# Mutating a nanobody against a LysR family protein

The target is a bacterial regulatory helix-turn-helix protein of the LysR family, from Carnobacterium. The site considered here is mostly helical, with both hydrophobic and polar side chains.

Target sequence: METNDMKIFIEVAHSSSVSKTATKLGYVQSNISKRIEKIETELNCKLFLRTNKGMKLLPEGELFLTYCNEILAIMTRVNASFSMNSKILKIGATQNISHHYLSSALFSETISVYTKPIPDLISFLKQSVIDLLIINREIDDDSLKENFSFNEEICWVQSKESEFKIENHPIVINRDSECPYRKATLAYIKANQMESTRLIQVDTLDVLISMLEKENVSSILPKKILKNNDKLKKVNTTTELSPIKILGYTLVTTNQVINLDQILTIE

Starting nanobody: QLQLVESGGGLVQAGGSMRLSCAASRNISNDIMGWHRQAPGKQRELVAKIDGRTTNYADSVKGRFTISRDNTKNTVYLQMNSLKVEDTAVYYCAALNKYTLEIYWGQGTQVTVSS

Predicted structure:
Amino acid sequence: METNDMKIFIEVAHSSSVSKTATKLGYVQSNISKRIEKIETELNCKLFLRTNKGMKLLPEGELFLTYCNEILAIMTRVNASFSMNSKILKIGATQNISHHYLSSALFSETISVYTKPIPDLISFLKQSVIDLLIINREIDDDSLKENFSFNEEICWVQSKESEFKIENHPIVINRDSECPYRKATLAYIKANQMESTRLIQVDTLDVLISMLEKENVSSILPKKILKNNDKLKKVNTTTELSPIKILGYTLVTTNQVINLDQILTIE
Amino acid sequence: QLQLVESGGGLVQAGGSMRLSCAASRNISNDIMGWHRQAPGKQRELVAKIDGRTTNYADSVKGRFTISRDNTKNTVYLQMNSLKVEDTAVYYCAALNKYTLEIYWGQGTQVTVSS
């Protein structure tokens, strides 16, 4: 059993799909299946149940997943112990958190930021590839502990020079289905029966900001963005927007003191 | 897409003063601007940064160095006072776009402080 087989197993467990794993890792599906089968033969037990919806992780598979993460974390710590770069704090965050809270940290020579989807970041934390995970949702996992949390106020934003009702002009959202501002926007639309309002999807924050500055469009963004952009304004609405909870996680075994003032620009 | 050109470096005696300038090829109002330095045989380190009107300094330069910017001229300055031999380094201007997270670097300017 090789450590690469463990990485493959972990990915199949997370995606519940041999096909998605093969695509993500650049393997042929039959190779993925053979490696899973080899692991199950070597352990003399079934780790997955094949269903019409894909691969379901069995209780023995859940146990093996825990051991795979622990083994890979040890290998990561071995490599770090023999590296000159072992003093770098490695932070994983989603795209929105990286843009709004970690931009100043990117100047630092002692901090490294990994921007990836949440499932990949959780795996990275469990494998000690990152030291700190900052995300916008709670994790129910006994191996992780909440290091900090805070509430992010969000608001509707338009060009400072504009005067129009949100429902009468297009709304701009990020194409990323995991973006919390997109999720808040879709919830607002449903709660206010605004399904006929045009949605414009963009890939990047800079395009979204440029459209807000220049066009008659609206978007939900962190309130803090208004401190640093005098071309934009908050739009008052009768429906309140719930704040987004931002949480930082570490492994429960971590004793490191984390100085948020050097890492995050919370305002 | 963004070019940064540093100027104002050179030779100065300890206790002296020097002002570095960084000219940007476009508007920098959406950028965090910084000065970094790299002494021979050492890692590059952040000396000062400015985000809007908020400034931060490395402990080794607090009270001696001042970062400022003029957005109408797309220029960032580093005023260096009470210079020490330890301040000898190549000084780099840097810009971080807050919305794209792209980092741009100048070519650097040599500052040499003689005793």

Numbering is sequential along each chain and follows no antibody scheme. All structures and binding changes come from a computer model's assessment of each variant's interface, with nothing measured. Mutations are always in the nanobody, and each variant is built on and compared with the reference, the best design so far.

## Ile32 to Met

The starting nanobody has no reliable placement on the target, so its contacts are unknown. What happens when branched Ile32 in CDR1 becomes flexible Met?

Predicted binding is essentially unchanged, and Ile stays. The placement remains uncertain.

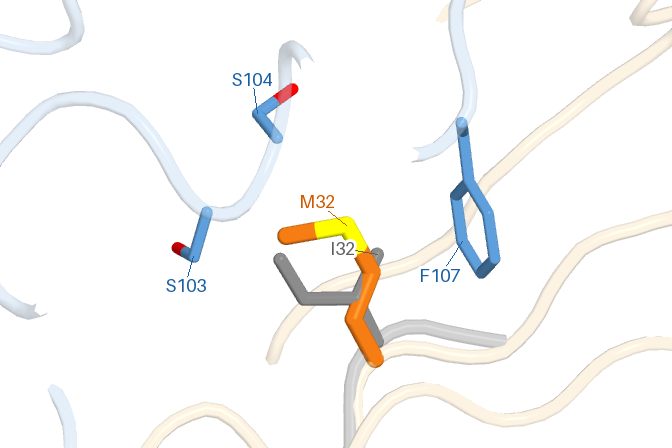
Ile32 to Met, with the old side chain gray, the new one orange, and target Ser103, Ser104 and Phe107 blue. Dashes in these pictures mark polar contacts in a single prediction; some don't hold up in repeat predictions, and the text doesn't count them.

## Leu101 to Gln

Leu101 lies in CDR3. How does a polar amide fare in place of this hydrocarbon side chain?

Predicted affinity is lower, so Leu is kept. Losing hydrophobic surface may matter, but there are no dependable contacts to confirm it.

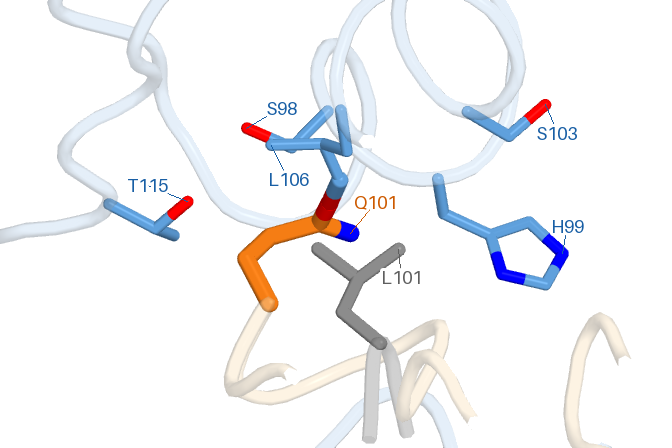
Leu101 to Gln, with target Ser98, His99 and Leu106.

## Ile32 to Leu, Lys49 to Gln, Tyr99 to Val

This variant moves a branch in CDR1, removes a charge in CDR2 and drops a ring in CDR3. What is the net effect?

It is a poorer predicted binder and is set aside. Neither design docks convincingly, leaving the cause open.

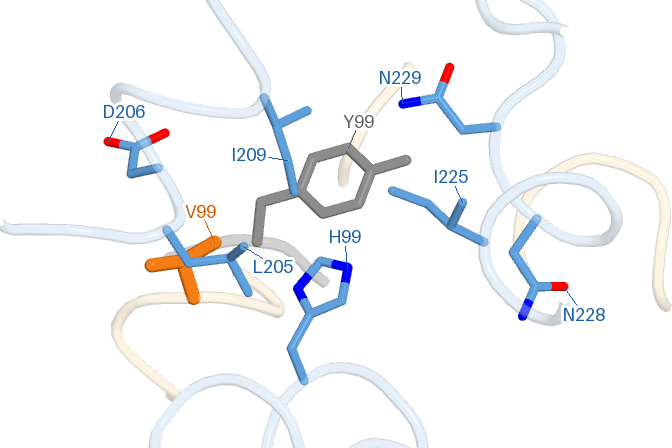
Tyr99 to Val, with target His99, Leu205, Asp206 and Ile209.

## Ala94 to Met, Ala95 to Leu, Tyr99 to His

What if two CDR3 alanines grow larger while Tyr99 takes a smaller, more polar ring?

The combination is expected to reduce affinity, and the start remains the reference. The modelled complex is too uncertain to show why.

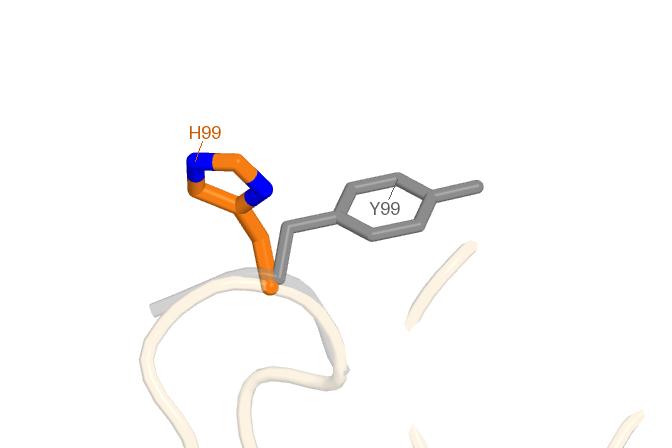
Tyr99 to His, with the old binder laid onto the new pose and no target residue near enough to draw.

## Asn30 to Lys, Ile32 to Leu, Leu96 to Ala

CDR1 gains a positive charge and a leucine, while Leu96 in CDR3 shrinks. None of the old residues has a known partner. Does this change anything?

Predicted binding is improved, and this variant becomes the reference. The nanobody now has a defined placement: Lys30 forms a salt bridge with target Glu213, Leu32 rests against target Ser104 and Phe107, and Ala96 meets target Leu106 and Phe107. A charge pair alongside hydrophobic packing plausibly helps. No single mutation can take the credit, and Leu32 also appears in an earlier, poorer variant.

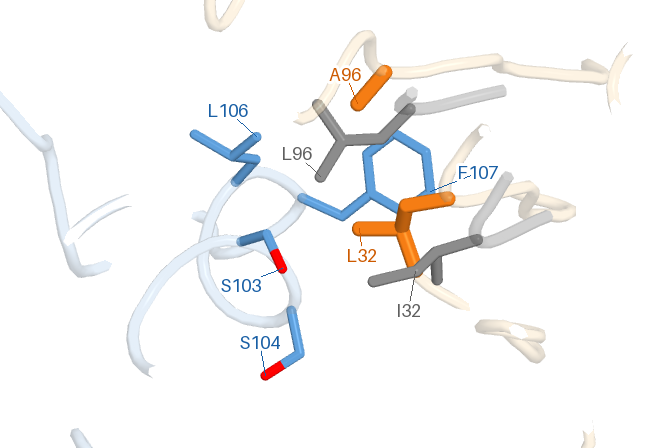
Ile32 to Leu and Leu96 to Ala, with target Ser103, Ser104, Leu106 and Phe107.

## Leu32 to Phe, Gly34 to Ala, Asn97 to Ser

Leu32 contacts target Ser104 and Phe107, Gly34 in CDR1 grazes that same Phe107, and Asn97 in CDR3 just reaches target Leu106. What comes of enlarging the first two and shortening the third?

Predicted affinity is far lower, and the variant is dropped. It has no dependable placement, perhaps because added bulk crowds target Phe107.

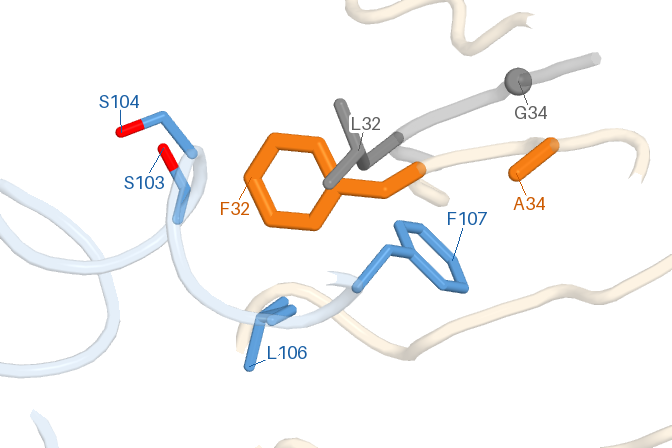
Leu32 to Phe and Gly34 to Ala, with target Ser104, Leu106 and Phe107.

## Lys30 to Thr, Lys49 to Arg, Leu101 to Ile

Lys30 pairs with target Glu213. Lys49 hydrogen-bonds to the backbone of target Ser104 and lies against target Phe107, while Leu101 touches target Leu106. How do a lost charge and two conservative swaps add up?

Predicted binding is reduced, so the reference stands. The docking becomes uncertain. Thr cannot form the salt bridge, though either other mutation could also contribute.

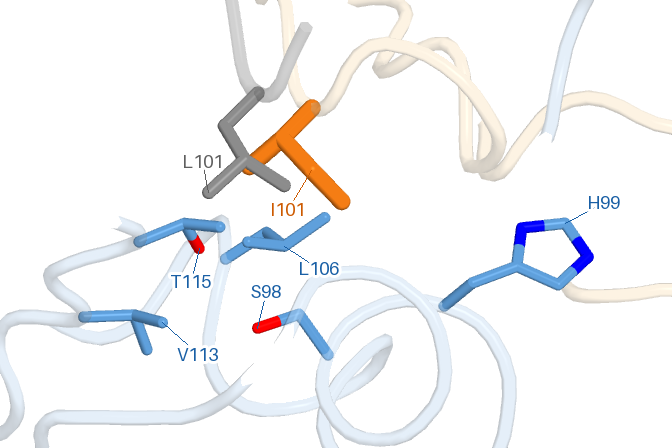
Leu101 to Ile, with target Ser98, Leu106 and Val113.

## Tyr99 to Phe

The nanobody's Tyr99 sits against target His99, Leu205, Asp206 and Ile209. What does removing its hydroxyl do?

The mutation is expected to enhance affinity, and Phe99 joins the reference. The ring keeps the same partners, so the contacts alone do not explain the gain. A less polar ring probably suits target Leu205 and Ile209, since burying a hydroxyl is costly without a good hydrogen bond.

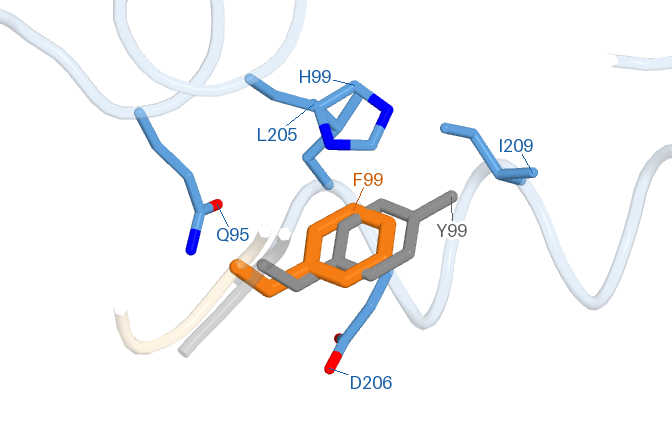
Tyr99 to Phe, with target Gln95, His99, Leu205, Asp206 and Ile209.

## Ala96 to Gly, Phe99 to Val, Leu101 to Val

Ala96 touches target Leu106 and Phe107, Phe99 covers the patch around target Leu205, and Leu101 meets target Leu106 and Val113. What if all three shrink?

The result is a much poorer predicted binder and is discarded. Gly96 only brushes its partners, Val99 no longer reaches target Ile209, and Val101 keeps target Leu106 but trades Val113 for Ser98. Lys49 also loses its hydrogen bond to target Ser104, and Lys98 its packing against target His99. The smaller side chains seem to leave the interface underfilled.

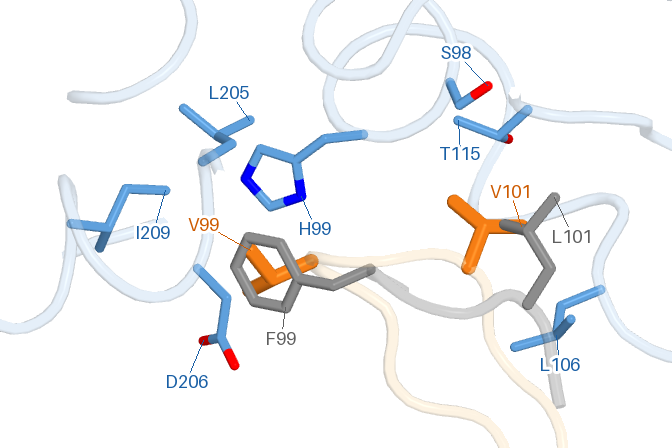
Leu101 to Val and Phe99 to Val, with target Ser98, His99, Leu106, Leu205 and Ile209.

## Gly34 to Asn, Asn97 to Thr, Lys98 to Arg

Gly34 skims target Phe107, Asn97 has no consistent partner, and Lys98 in CDR3 leans on target His99. Is there room here for differently shaped polar groups?

Predicted binding is sharply reduced, and none of the mutations is kept. No clear placement survives. Crowding at position 34 is again possible, but is not tested alone.

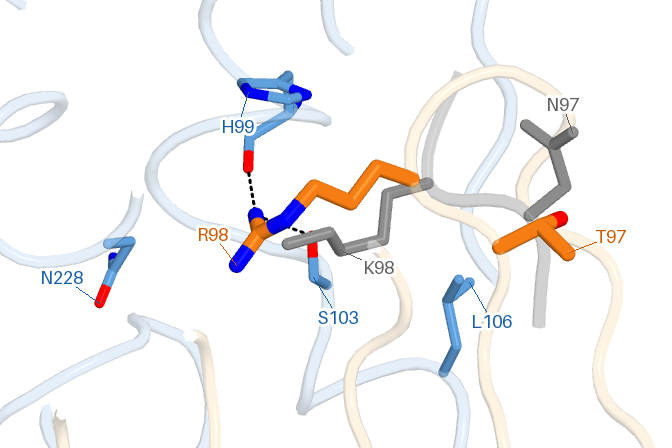
Lys98 to Arg and Asn97 to Thr, with target His99, Ser103, Leu106 and Asn228.

## Arg53 to Thr, Ala96 to Val, Thr100 to Lys

Arg53 in CDR2 and Thr100 in CDR3 make no lasting contact, while Ala96 faces target Leu106 and Phe107. What follows from moving a positive charge between loops and enlarging Ala96?

Predicted affinity is much higher, and all three mutations enter the reference. Val96 keeps both partners and adds target Ser103. Thr53 only grazes target Lys227, and Lys100 finds no regular partner. Leu32 gains packing against target Ser103 and Ser104, and the Lys49 hydrogen bond shifts from that Ser104's backbone to its side chain. Val may fill the space more snugly than Ala, although its share cannot be separated from the others.

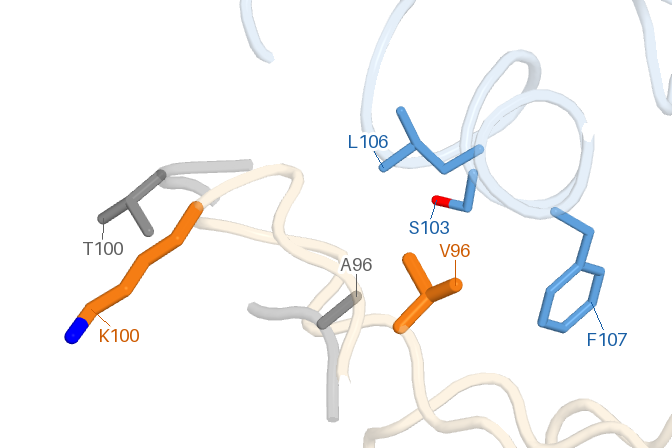
Ala96 to Val and Thr100 to Lys, with target Ser103, Leu106 and Phe107.

## Val96 to Phe, Lys98 to Ser, Phe99 to Arg

Val96 contacts target Ser103, Leu106 and Phe107. Lys98 lies along target His99 and Ser103, with a backbone hydrogen bond to that histidine, and Phe99 covers the target's Leu205 patch. How do a large ring, a short side chain and a charge fare in their places?

Together they are expected to reduce affinity greatly, and the reference holds. The placement turns unreliable. Phe96 may be too large, and Arg99 would bring charge against hydrophobic residues, despite nearby target Asp206.

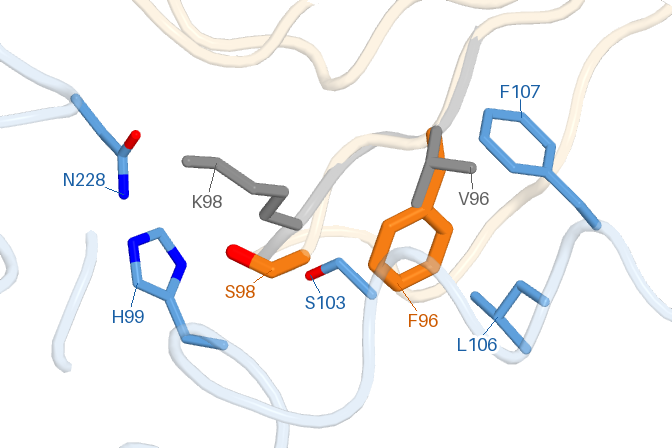
Val96 to Phe and Lys98 to Ser, laid onto the earlier design's pose, with target His99, Ser103, Leu106 and Phe107.

## Gly34 to Met, Thr53 to Gln, Lys98 to Ser

Gly34 and Thr53 lightly touch target Phe107 and Lys227 respectively, while Lys98 engages target His99 and Ser103. What if the first two lengthen and the third shortens?

This is a far poorer predicted binder, with no settled placement, and it is not kept. Ser would offer less packing surface than Lys, and Met34 may crowd target Phe107.

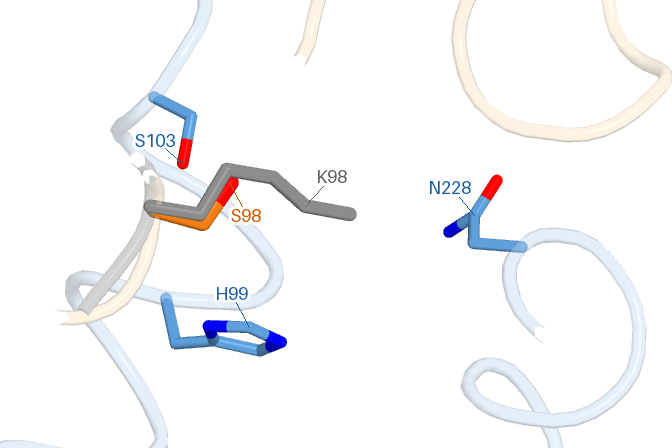
Lys98 to Ser, laid onto the earlier design's pose, with target His99, Ser103 and Asn228.

## Asp51 to Lys, Thr54 to Ile, Leu101 to Ile

In CDR2, Asp51 rests on target Asn228, and Thr54 brushes target Lys227 and Asn228. Leu101 contacts target Ser98 and Leu106. What do a charge reversal and two isoleucines bring?

Predicted affinity is much lower, and the reference is retained. The new contacts cannot be read with confidence. Lys51 might be repelled by target Lys227, or either isoleucine might fit poorly.

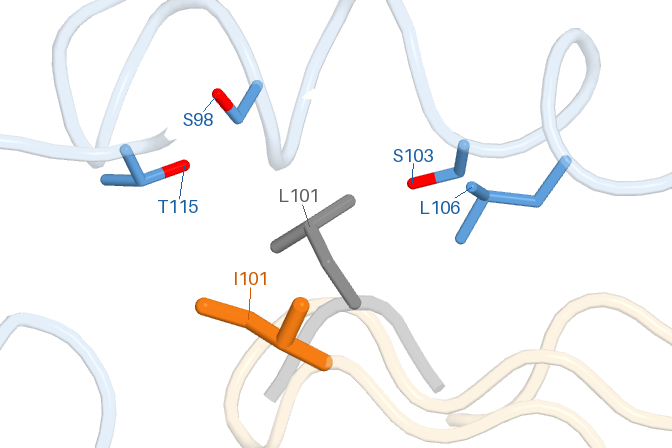
Leu101 to Ile, laid onto the earlier design's pose, with target Ser98, Ser103, Leu106 and Thr115.

## The resulting design and its interface

The best design carries Asn30 to Lys, Ile32 to Leu, Arg53 to Thr, Leu96 to Val, Tyr99 to Phe and Thr100 to Lys. It is a far better predicted binder than the start, with a confidently modelled interface.

Its sequence: QLQLVESGGGLVQAGGSMRLSCAASRNISKDLMGWHRQAPGKQRELVAKIDGTTTNYADSVKGRFTISRDNTKNTVYLQMNSLKVEDTAVYYCAAVNKFKLEIYWGQGTQVTVSS

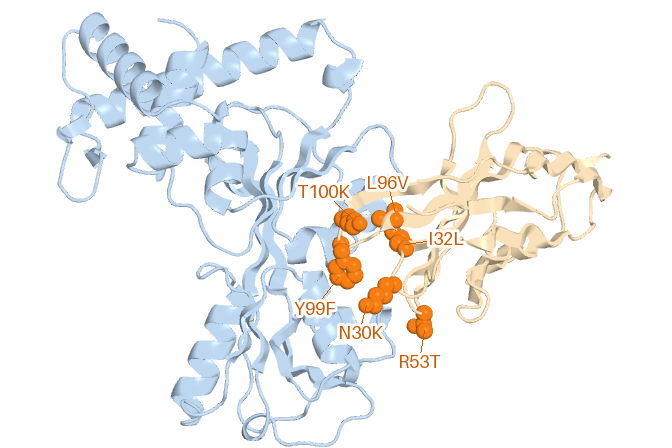
The whole complex, with the target pale blue, the nanobody pale orange and side chains that differ from the start as orange spheres.

The predictions favor a binder that surrounds target Phe107 and covers neighboring Leu106. Medium aliphatic side chains suit this surface at nanobody Leu32, Val96 and Leu101, joined by Ala94, Ile103 and framework His36 and Leu46. Against target Leu205 and Ile209, they favor a nonpolar ring at nanobody position 99, the only gain traced to a single mutation.

Around this core, the favored design pairs Lys30 with target Glu213, Lys49 with target Ser104, Lys98 with target His99 and Asp51 with target Asn228.

The predictions argue against Gln at nanobody position 101. They also disfavor Phe at 32 or 96, any tested replacement of Gly34, shrinking the CDR3 contact residues together, and positive charge at 51 or 99, though these cautions rest on combined mutations.